# Designing a minibinder for a DUF1836 domain-containing protein

The target is a DUF1836 domain-containing protein from Bacillota.

Target sequence: MTSLFRMKELENLKKIVIPKWEEIPNRGLYKVELIKFVRGNLSPLFINDENFITSSMINNYVKQGHIKEPVNKKYYRDSIAQLLAIVIFKQAIQIDEISKGIAIELRSFTIRDIYDNFVEVFLDAKNKVLRRFGHKITIDFEVSDHHDKVLYYLAISLFTKLYTTAIIKNR

Starting binder: MLTLRERADIILKRYYRGGEEGRRRALRPADAAELREALRQMSPRARRFVRRRARRLREEAAR

Predicted starting complex, target first:
């Protein structure tokens, strides 16, 4: 067993799940509700960072075209899904790069298709990085093309960073 | 350049969105072989993606 004070943060990270497409509300969330939803689902990824999502950030993402504009001040499932992916992956790469990757996929597929794939890769990468035992570290995954490889590398890099942060943050 | 998922999706869209003519074309040996070959090269996760995609195209066509 590792240090008692690091065990809780790492344990929370290992247990994280993100909402599946059907678990994302589509009734329309006002911005305050949206922030609460994102914080309720993603806080284990943001150790000692309670301001990882703010009203100002959401406004900027809309203005810059990273997420769809709200309709009558309400954010719907498409926007919420985009926001979840951005908030998660901006820890590893620039937001413009995330948005470009999503835009490329949208030429052929829907936001739902892209989001389902993202969730699957995210959870698989989490398990592959965080469920290592002993002194030999091997991370195995199959990819079909460069797109698959890029998404896995991004998710793996995120979880290796988060593991490192969980271990050293209380120093 | 088209990914394996996009190659498969083109044929799936031809089948489900192309009406009677599109369906007939998608069932011809050339398209059937291309879909089979694209699927063969895919990882299990990519095949799941394509299966979900096919289901959604089928549902769309049934409306």
């Amino acid at each position: 067993m590792t240090s008692l004070f690091r065990m809780k943060e790492l344990e929370n990270l290992k247990k994280i799940v993100i909402p599946k497409w059907e678990e994302i509300p589509n009734r329309g969330l006002y911005k305050v509700e949206l922030i609460k939803f994102v914080r309720g689902n993603l806080s284990p990824l943001f150790i000692n960072d309670e301001n990882f999502i703010t009203s100002s950030m959401i406004n900027n993402y809309v203005k810059q075209g990273h997420i769809k504009e709200p309709v009558n001040k309400k954010y719907y499932r498409d926007s919420i899904a985009q926001l979840l992916a951005i908030v998660i992956f901006k820890q590893a790469i620039q937001i413009d790069e995330i948005s470009k990757g999503i835009a490329i996929e949208l030429r052929s597929f829907t936001i739902r298709d892209i989001y389902d794939n993202f969730v699957e890769v995210f959870l698989d990468a989490k398990n592959k990085v965080l469920r290592r035992f002993g002194h030999k570290i091997t991370i195995d995954f199959e990819v079909s093309d460069h797109h698959d490889k890029v998404l896995y590398y991004l998710a793996i890099s995120l979880f290796t960073k988060l593991y490192t942060t969980a271990i050293i943050k209380n120093r | 350049m088209l990914t394996l998922r996009e190659r498969a999706d083109i044929i799936l869209k031809r089948y489900y969105r192309g009406g009677e003519e599109g369906r007939r074309r998608a069932l011809r040996p050339a398209d059937a072989a291309e879909l089979r070959e694209a699927l063969r090269q895919m990882s299990p996760r990519a095949r799941r993606f394509v299966r979900r995609r096919a289901r959604r195209l089928r549902e769309e066509a049934a409306r």

All the structures and binding effects here come from computational prediction, and none has been measured.

## Step 1: E6A

Q: Is E6A predicted to raise affinity, lower it or leave it alone?

A: Predicted affinity is about the same. In the binder's first helix, E6 hydrogen-bonds to target S108 and rests against S108 and F109, which alanine only grazes. Elsewhere, binder R48 loses its salt bridge to target E120. These contacts seem dispensable here, but removing them gains nothing, so the starting design remains the current lead.

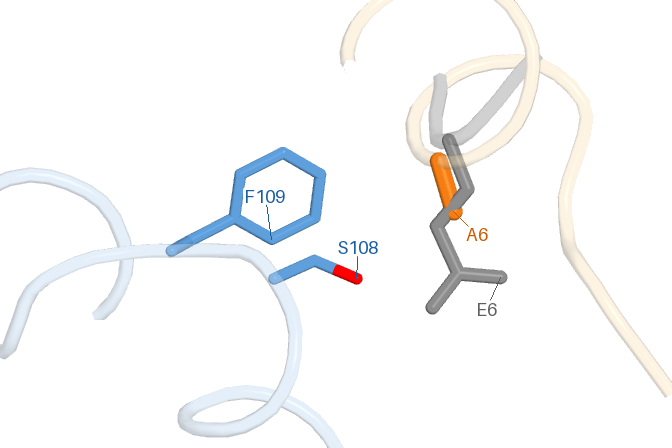
E6A beside target S108 and F109, with the old side chain in gray, the new one in orange and target residues in blue. Only one of the repeated predictions is pictured each time, with dashes for its possible hydrogen bonds; the description keeps to bonds found in a majority of the models.

## Step 2: D9S and R45Q

Q: With D9S and R45Q, would you expect a stronger or weaker binder?

A: Stronger, in the prediction. In the first helix, D9 leans on target F109, while serine just brushes that region. In the fourth helix, glutamine keeps R45's hydrogen bond to target N117 and its contact with V121, but gives up E120, Y152 and a salt bridge to D148.

Lost contacts do not explain a gain. Removing a negative charge beside the greasy F109 ring may help, but the effects of the two replacements cannot be separated. Both enter the current lead.

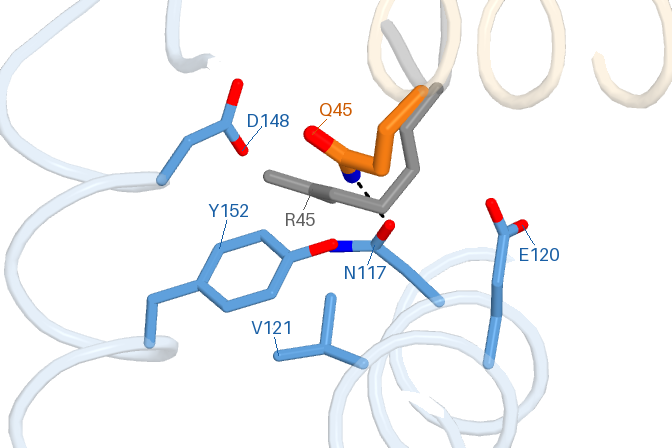
R45Q among target N117, E120, V121, D148 and Y152.

## Step 3: R48Q and R53Q

Q: R48Q with R53Q: good idea or bad idea for predicted binding?

A: Bad idea; predicted binding drops. Both arginines sit on the fourth helix. R48 forms a salt bridge with target E120, which glutamine scarcely reaches. R53 pairs with target D113 and hydrogen-bonds to the S108 backbone, whereas Q53 retains only the contact with F109. Binder K13 picks up a bond to that backbone, but this probably cannot make up for neutralising charges that face an acidic surface. Neither replacement is kept.

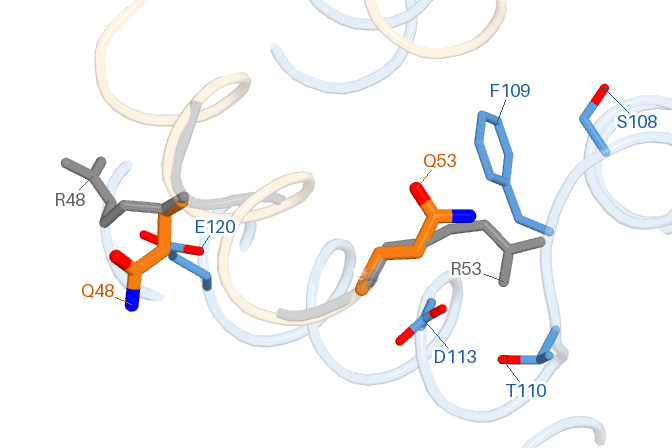
R53Q and R48Q with target S108, F109, D113 and E120.

## Step 4: S9D and F49M

Q: How would you categorise the predicted effect of S9D with F49M on affinity?

A: Strongly affinity-reducing, as modelled. Aspartate returns to lean on target F109, and binder E6 loses its packing against S108 and F109. On the fourth helix, methionine meets the same target residues as F49: F109, D113 and N117. A flexible chain may fill this spot less well than a flat ring, though the restored charge could also be responsible. The current lead stands.

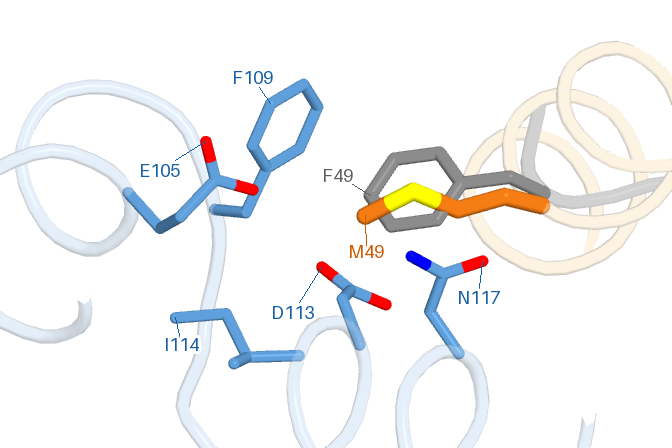
F49M near target F109, D113 and N117.

## Step 5: R56N

Q: If R56N were made, would the modelled binder be stronger or weaker?

A: Stronger, by prediction. R56, on the fourth helix, makes salt bridges to target D113 and D116, but it also presses its positive charge against target R112. Neutral asparagine hydrogen-bonds to both R112 and D113.

Its neighbours gain too: binder R55 pairs with target D116, binder E59 pairs with R112, and binder Q45 touches target D148. Relieving the repulsion is a likely reason for the gain. R56N joins the current lead.

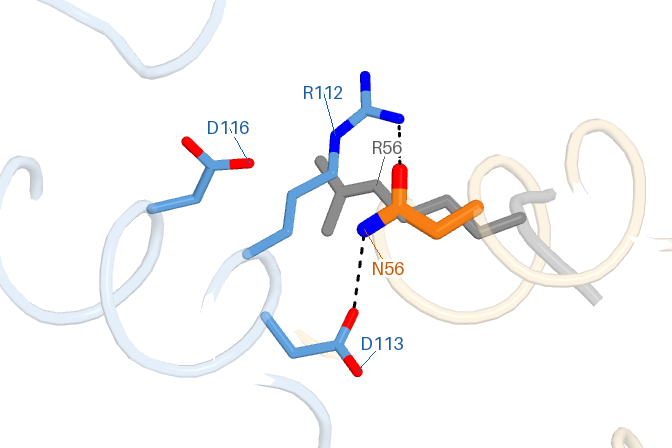
R56N with target R112, D113 and D116.

## Step 6: M42E

Q: Is M42E a good idea for predicted binding?

A: No; predicted binding falls sharply. M42 lies in the loop before the fourth helix and only skims target S144. With glutamate, the binder cannot be placed reliably, so there are no new contacts to interpret. The charge might be repelled by the target's acidic E142–D145 loop, or methionine might support the binder's own fold. M42 stays.

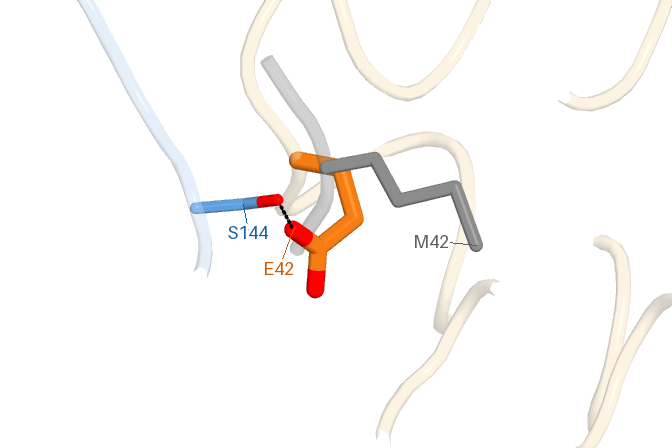
M42E near target S144.

## Step 7: L4P and Q45R

Q: Are L4P and Q45R together predicted to enhance affinity, reduce it or be neutral?

A: They greatly reduce predicted affinity. In the current lead, L4 in the first helix makes a backbone hydrogen bond to target D145, while proline holds no lasting contact. R45 keeps glutamine's bond to target N117, forms salt bridges with E120 and D148, and reaches E142 and Y152.

However, binder R5 loses target D148, and binder S43 loses its contact with target V143 and its backbone bond to S144. Proline may distort the helix start, or arginine may displace its neighbours. Both are dropped.

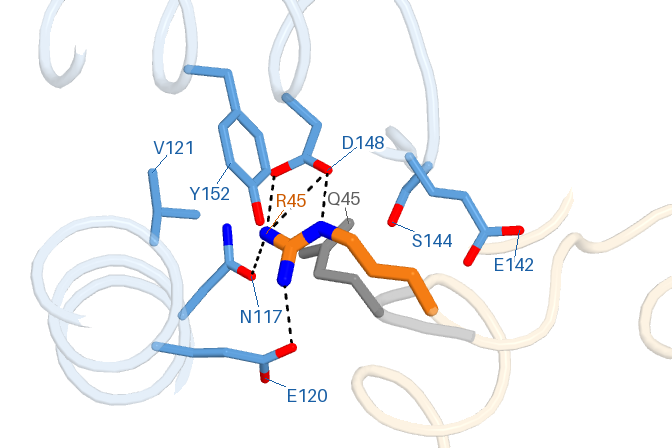
Q45R among target N117, E120, E142, D148 and Y152.

## Step 8: E6D and A46V

Q: Would E6D with A46V give a stronger or weaker binder in the prediction?

A: Much weaker, as predicted. Beforehand, E6 bonds to target S108 and lies against F109, while A46 on the fourth helix lightly touches target S144. Afterwards, no dependable binding position emerges. Since alanine was tolerated at position 6, losing glutamate's contacts seems an insufficient explanation. Aspartate and valine both favor helices less than the residues they replace, and valine adds bulk. The current lead is unchanged.

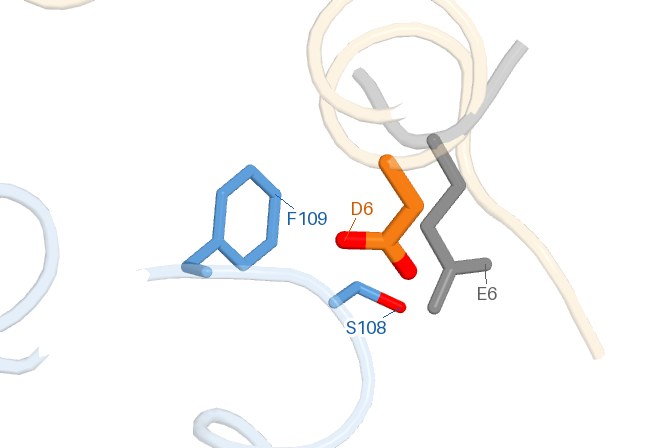
E6D beside target S108 and F109.

## Step 9: R48K and R53L

Q: How about R48K with R53L: good or bad for computed binding?

A: Bad; computed binding declines. Lysine preserves the salt bridge to target E120, though not R48's packing there. Leucine still touches target F109 but cannot make R53's bonds to D113 and the S108 backbone. Binder K13 again takes up that backbone, while binder R5 and Q45 let go of target D145 and D148, respectively. The shared loss with step 3 points toward R53, without isolating it. Both arginines stay.

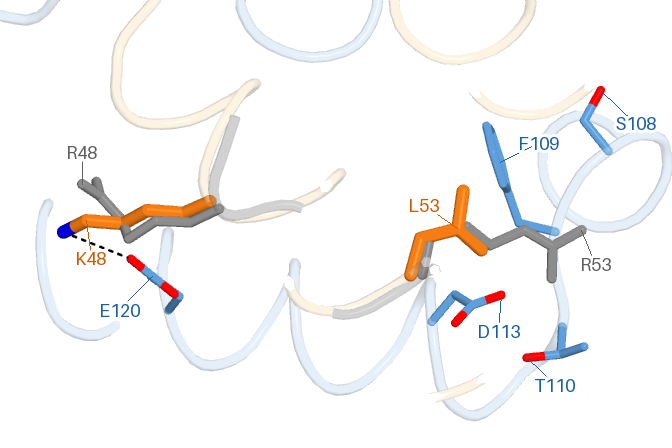
R53L and R48K with target S108, F109, D113 and E120.

## Step 10: S9D and F49Y

Q: Which category fits S9D with F49Y: predicted gain, loss or no change in affinity?

A: A large predicted loss. D9 again settles against target F109, and tyrosine keeps F49's contacts with F109, D113 and N117. Binder Q45 loses its packing against target D148, and binder R55 loses its bridge to D116. The added hydroxyl may fit poorly, but S9D clouds the comparison, as it does in step 4. Neither replacement is carried forward.

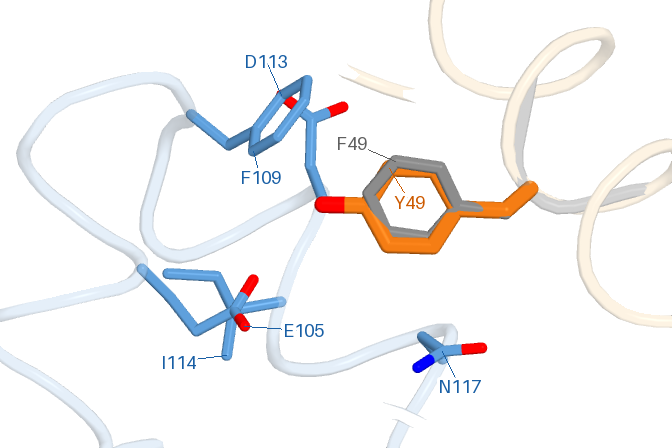
F49Y near target F109, D113 and N117.

## Step 11: P44K and R52Y

Q: If P44K and R52Y were made, would you expect tighter or looser binding?

A: Far looser, according to the prediction. P44, at the start of the fourth helix, makes only glancing contact with target E142. R52 lies against target D116 and forms a salt bridge with E120. The variant has no trustworthy bound arrangement. Tyrosine cannot supply that charge pairing, and proline may help shape the helix start, so either replacement could matter. The current lead holds.

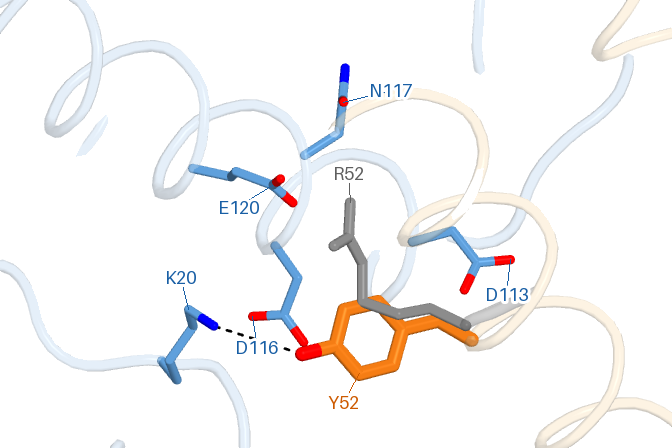
R52Y near target D116 and E120.

## Step 12: R5K and R17L

Q: R5K plus R17L: good idea or bad idea for modelled affinity?

A: Good idea; modelled affinity rises. R5, in the first helix, spreads across target E105, F109, D145 and D148. Lysine keeps just the salt bridges to D145 and D148. Binder S43 gains a hydrogen bond to target S144, while binder Q45 loses its packing against D148 and R55 loses its bridge to D116.

Position 17, in the same helix, has no persistent target contact as either residue. Lysine may suit the acidic pair better, or leucine may steady the binder. Both enter the current lead.

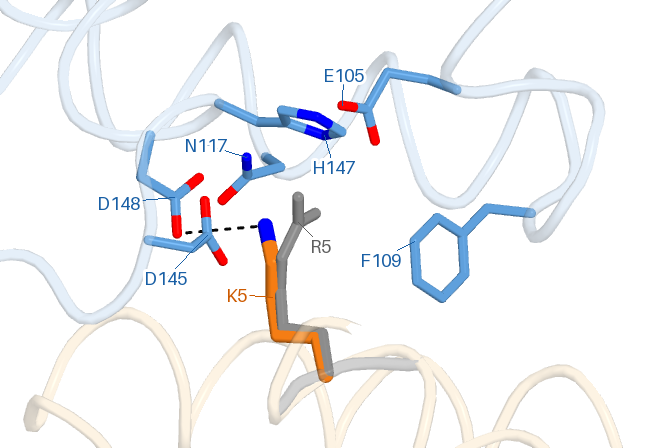
R5K with target E105, F109, D145 and D148.

## Step 13: L4H

Q: Would you class L4H as enhancing, reducing or neutral for predicted affinity?

A: Roughly neutral in the prediction. L4 now only grazes target S144. Histidine sits more fully against it, but binder S43 loses a hydrogen bond to the same residue, so the changes may cancel out. L4 is retained.

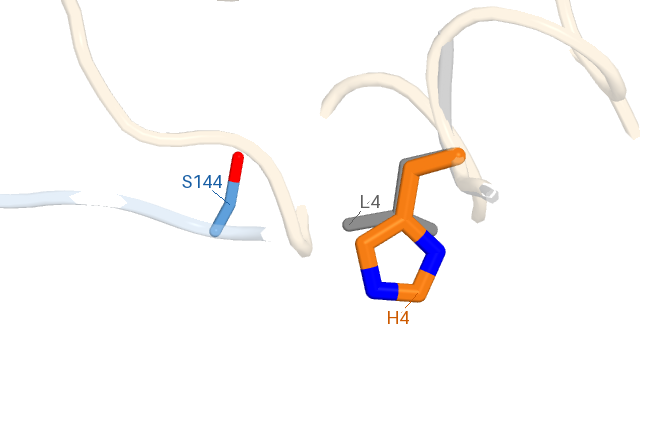
L4H beside target S144.

## Step 14: S9D and R53S

Q: With S9D and R53S, is the predicted binder stronger or weaker?

A: The prediction is weaker. Position 9 now touches target F109 as either serine or aspartate. S53 hydrogen-bonds to target D113 but lacks arginine's salt bridge, its F109 contact and its bond to the S108 backbone, which binder K13 again takes up. Serine is probably too short for this role, although D9 may share the blame. The current lead stays.

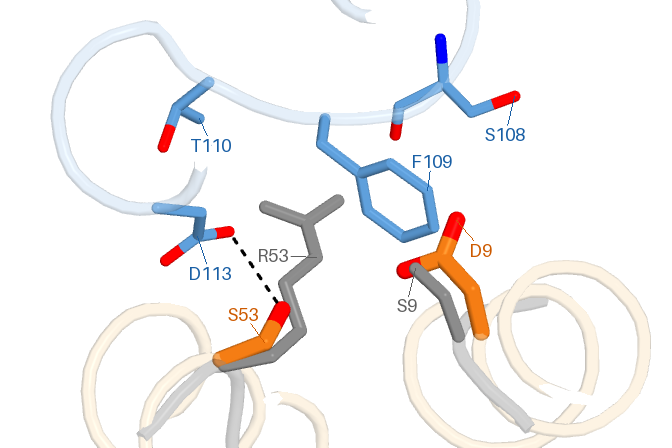
R53S and S9D with target S108, F109 and D113.

## Step 15: K5E

Q: Is K5E a good or bad idea for predicted binding?

A: Bad idea; predicted binding plunges. K5 pairs with target D145 and D148, and with glutamate the binder's placement becomes uncertain. Reversing the charge probably turns attraction into repulsion. This lone replacement is good evidence that an acid does not suit position 5, and K5 is kept.

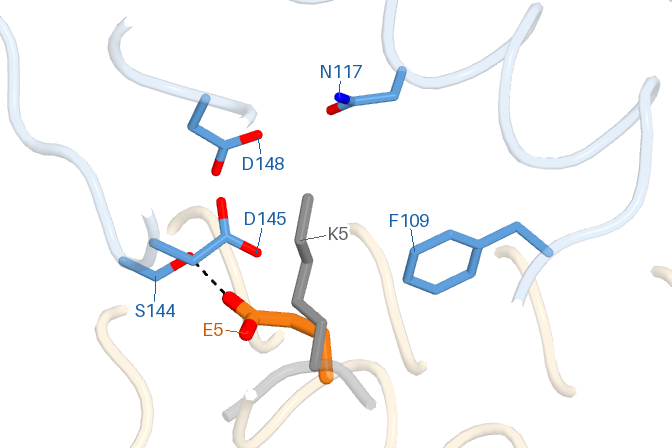
K5E near target D145 and D148.

## Step 16: K5R and N56R

Q: How do K5R and N56R together affect predicted affinity?

A: They reduce predicted affinity. R5 reaches target E105 and F109 and keeps D148, but loses lysine's bridge to D145. R56 trades asparagine's hydrogen bonds for salt bridges to target D113 and D116, bringing its charge back beside R112. Binder S43 also loses a hydrogen bond to target S144. Renewed repulsion would agree with step 5, though K5R may contribute. Neither is kept.

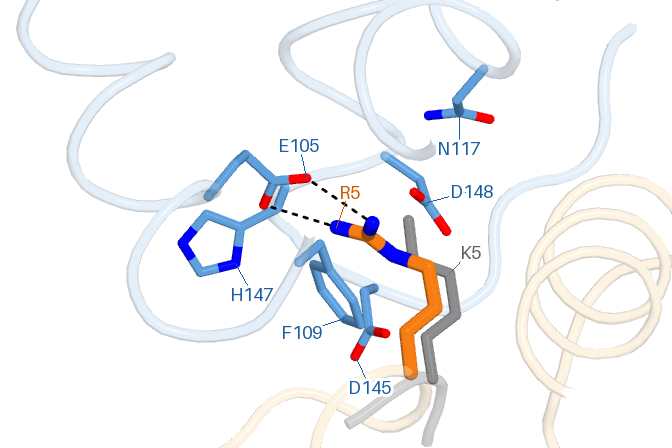
K5R with target E105, F109, D145 and D148.

## The final design

The best design comes from step 12. It carries R5K, D9S, R17L, R45Q and R56N, has a confidently modelled interface, and is predicted to bind far better than the starting design.

Final binder: MLTLKERASIILKRYYLGGEEGRRRALRPADAAELREALRQMSPQARRFVRRRARNLREEAAR

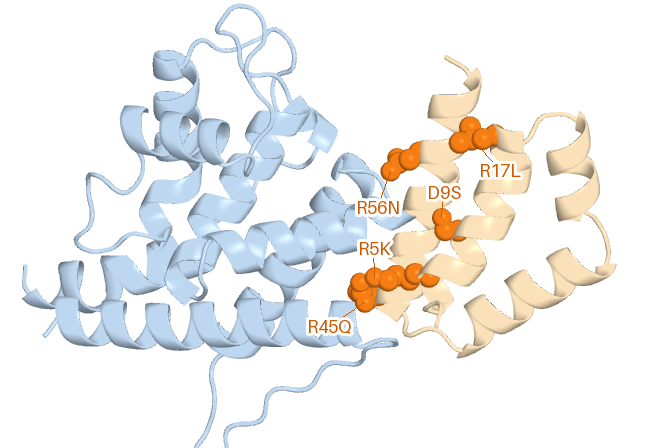
The whole final complex, with the target in pale blue, the binder in pale orange and side chains that differ from the start as orange spheres.

## What this target wants from a binder

The predictions favor positive side chains facing the target's acids: binder K5 at D145 and D148, R48 and R52 at E120, and R53 at D113. Beside target R112, they favor a neutral hydrogen-bonding residue, binder N56, with E59 supplying an opposite charge.

Around target F109, the favored design has phenylalanine at binder position 49 and a small, neutral serine at 9. Binder Q45 bonds to target N117, and S43 holds the E142–S144 stretch. Binder positions 4 and 6 tolerate histidine and alanine, respectively.

The clearest things to avoid, by these predictions, are glutamate at binder position 5 or 42 and arginine at 56. Restoring D9, replacing F49 or R53, and introducing P4, D6, V46, K44 or Y52 also look unfavorable, but each was tried only alongside another replacement. Extra salt bridges alone do not ensure better predicted binding, so check what else each charge sits beside.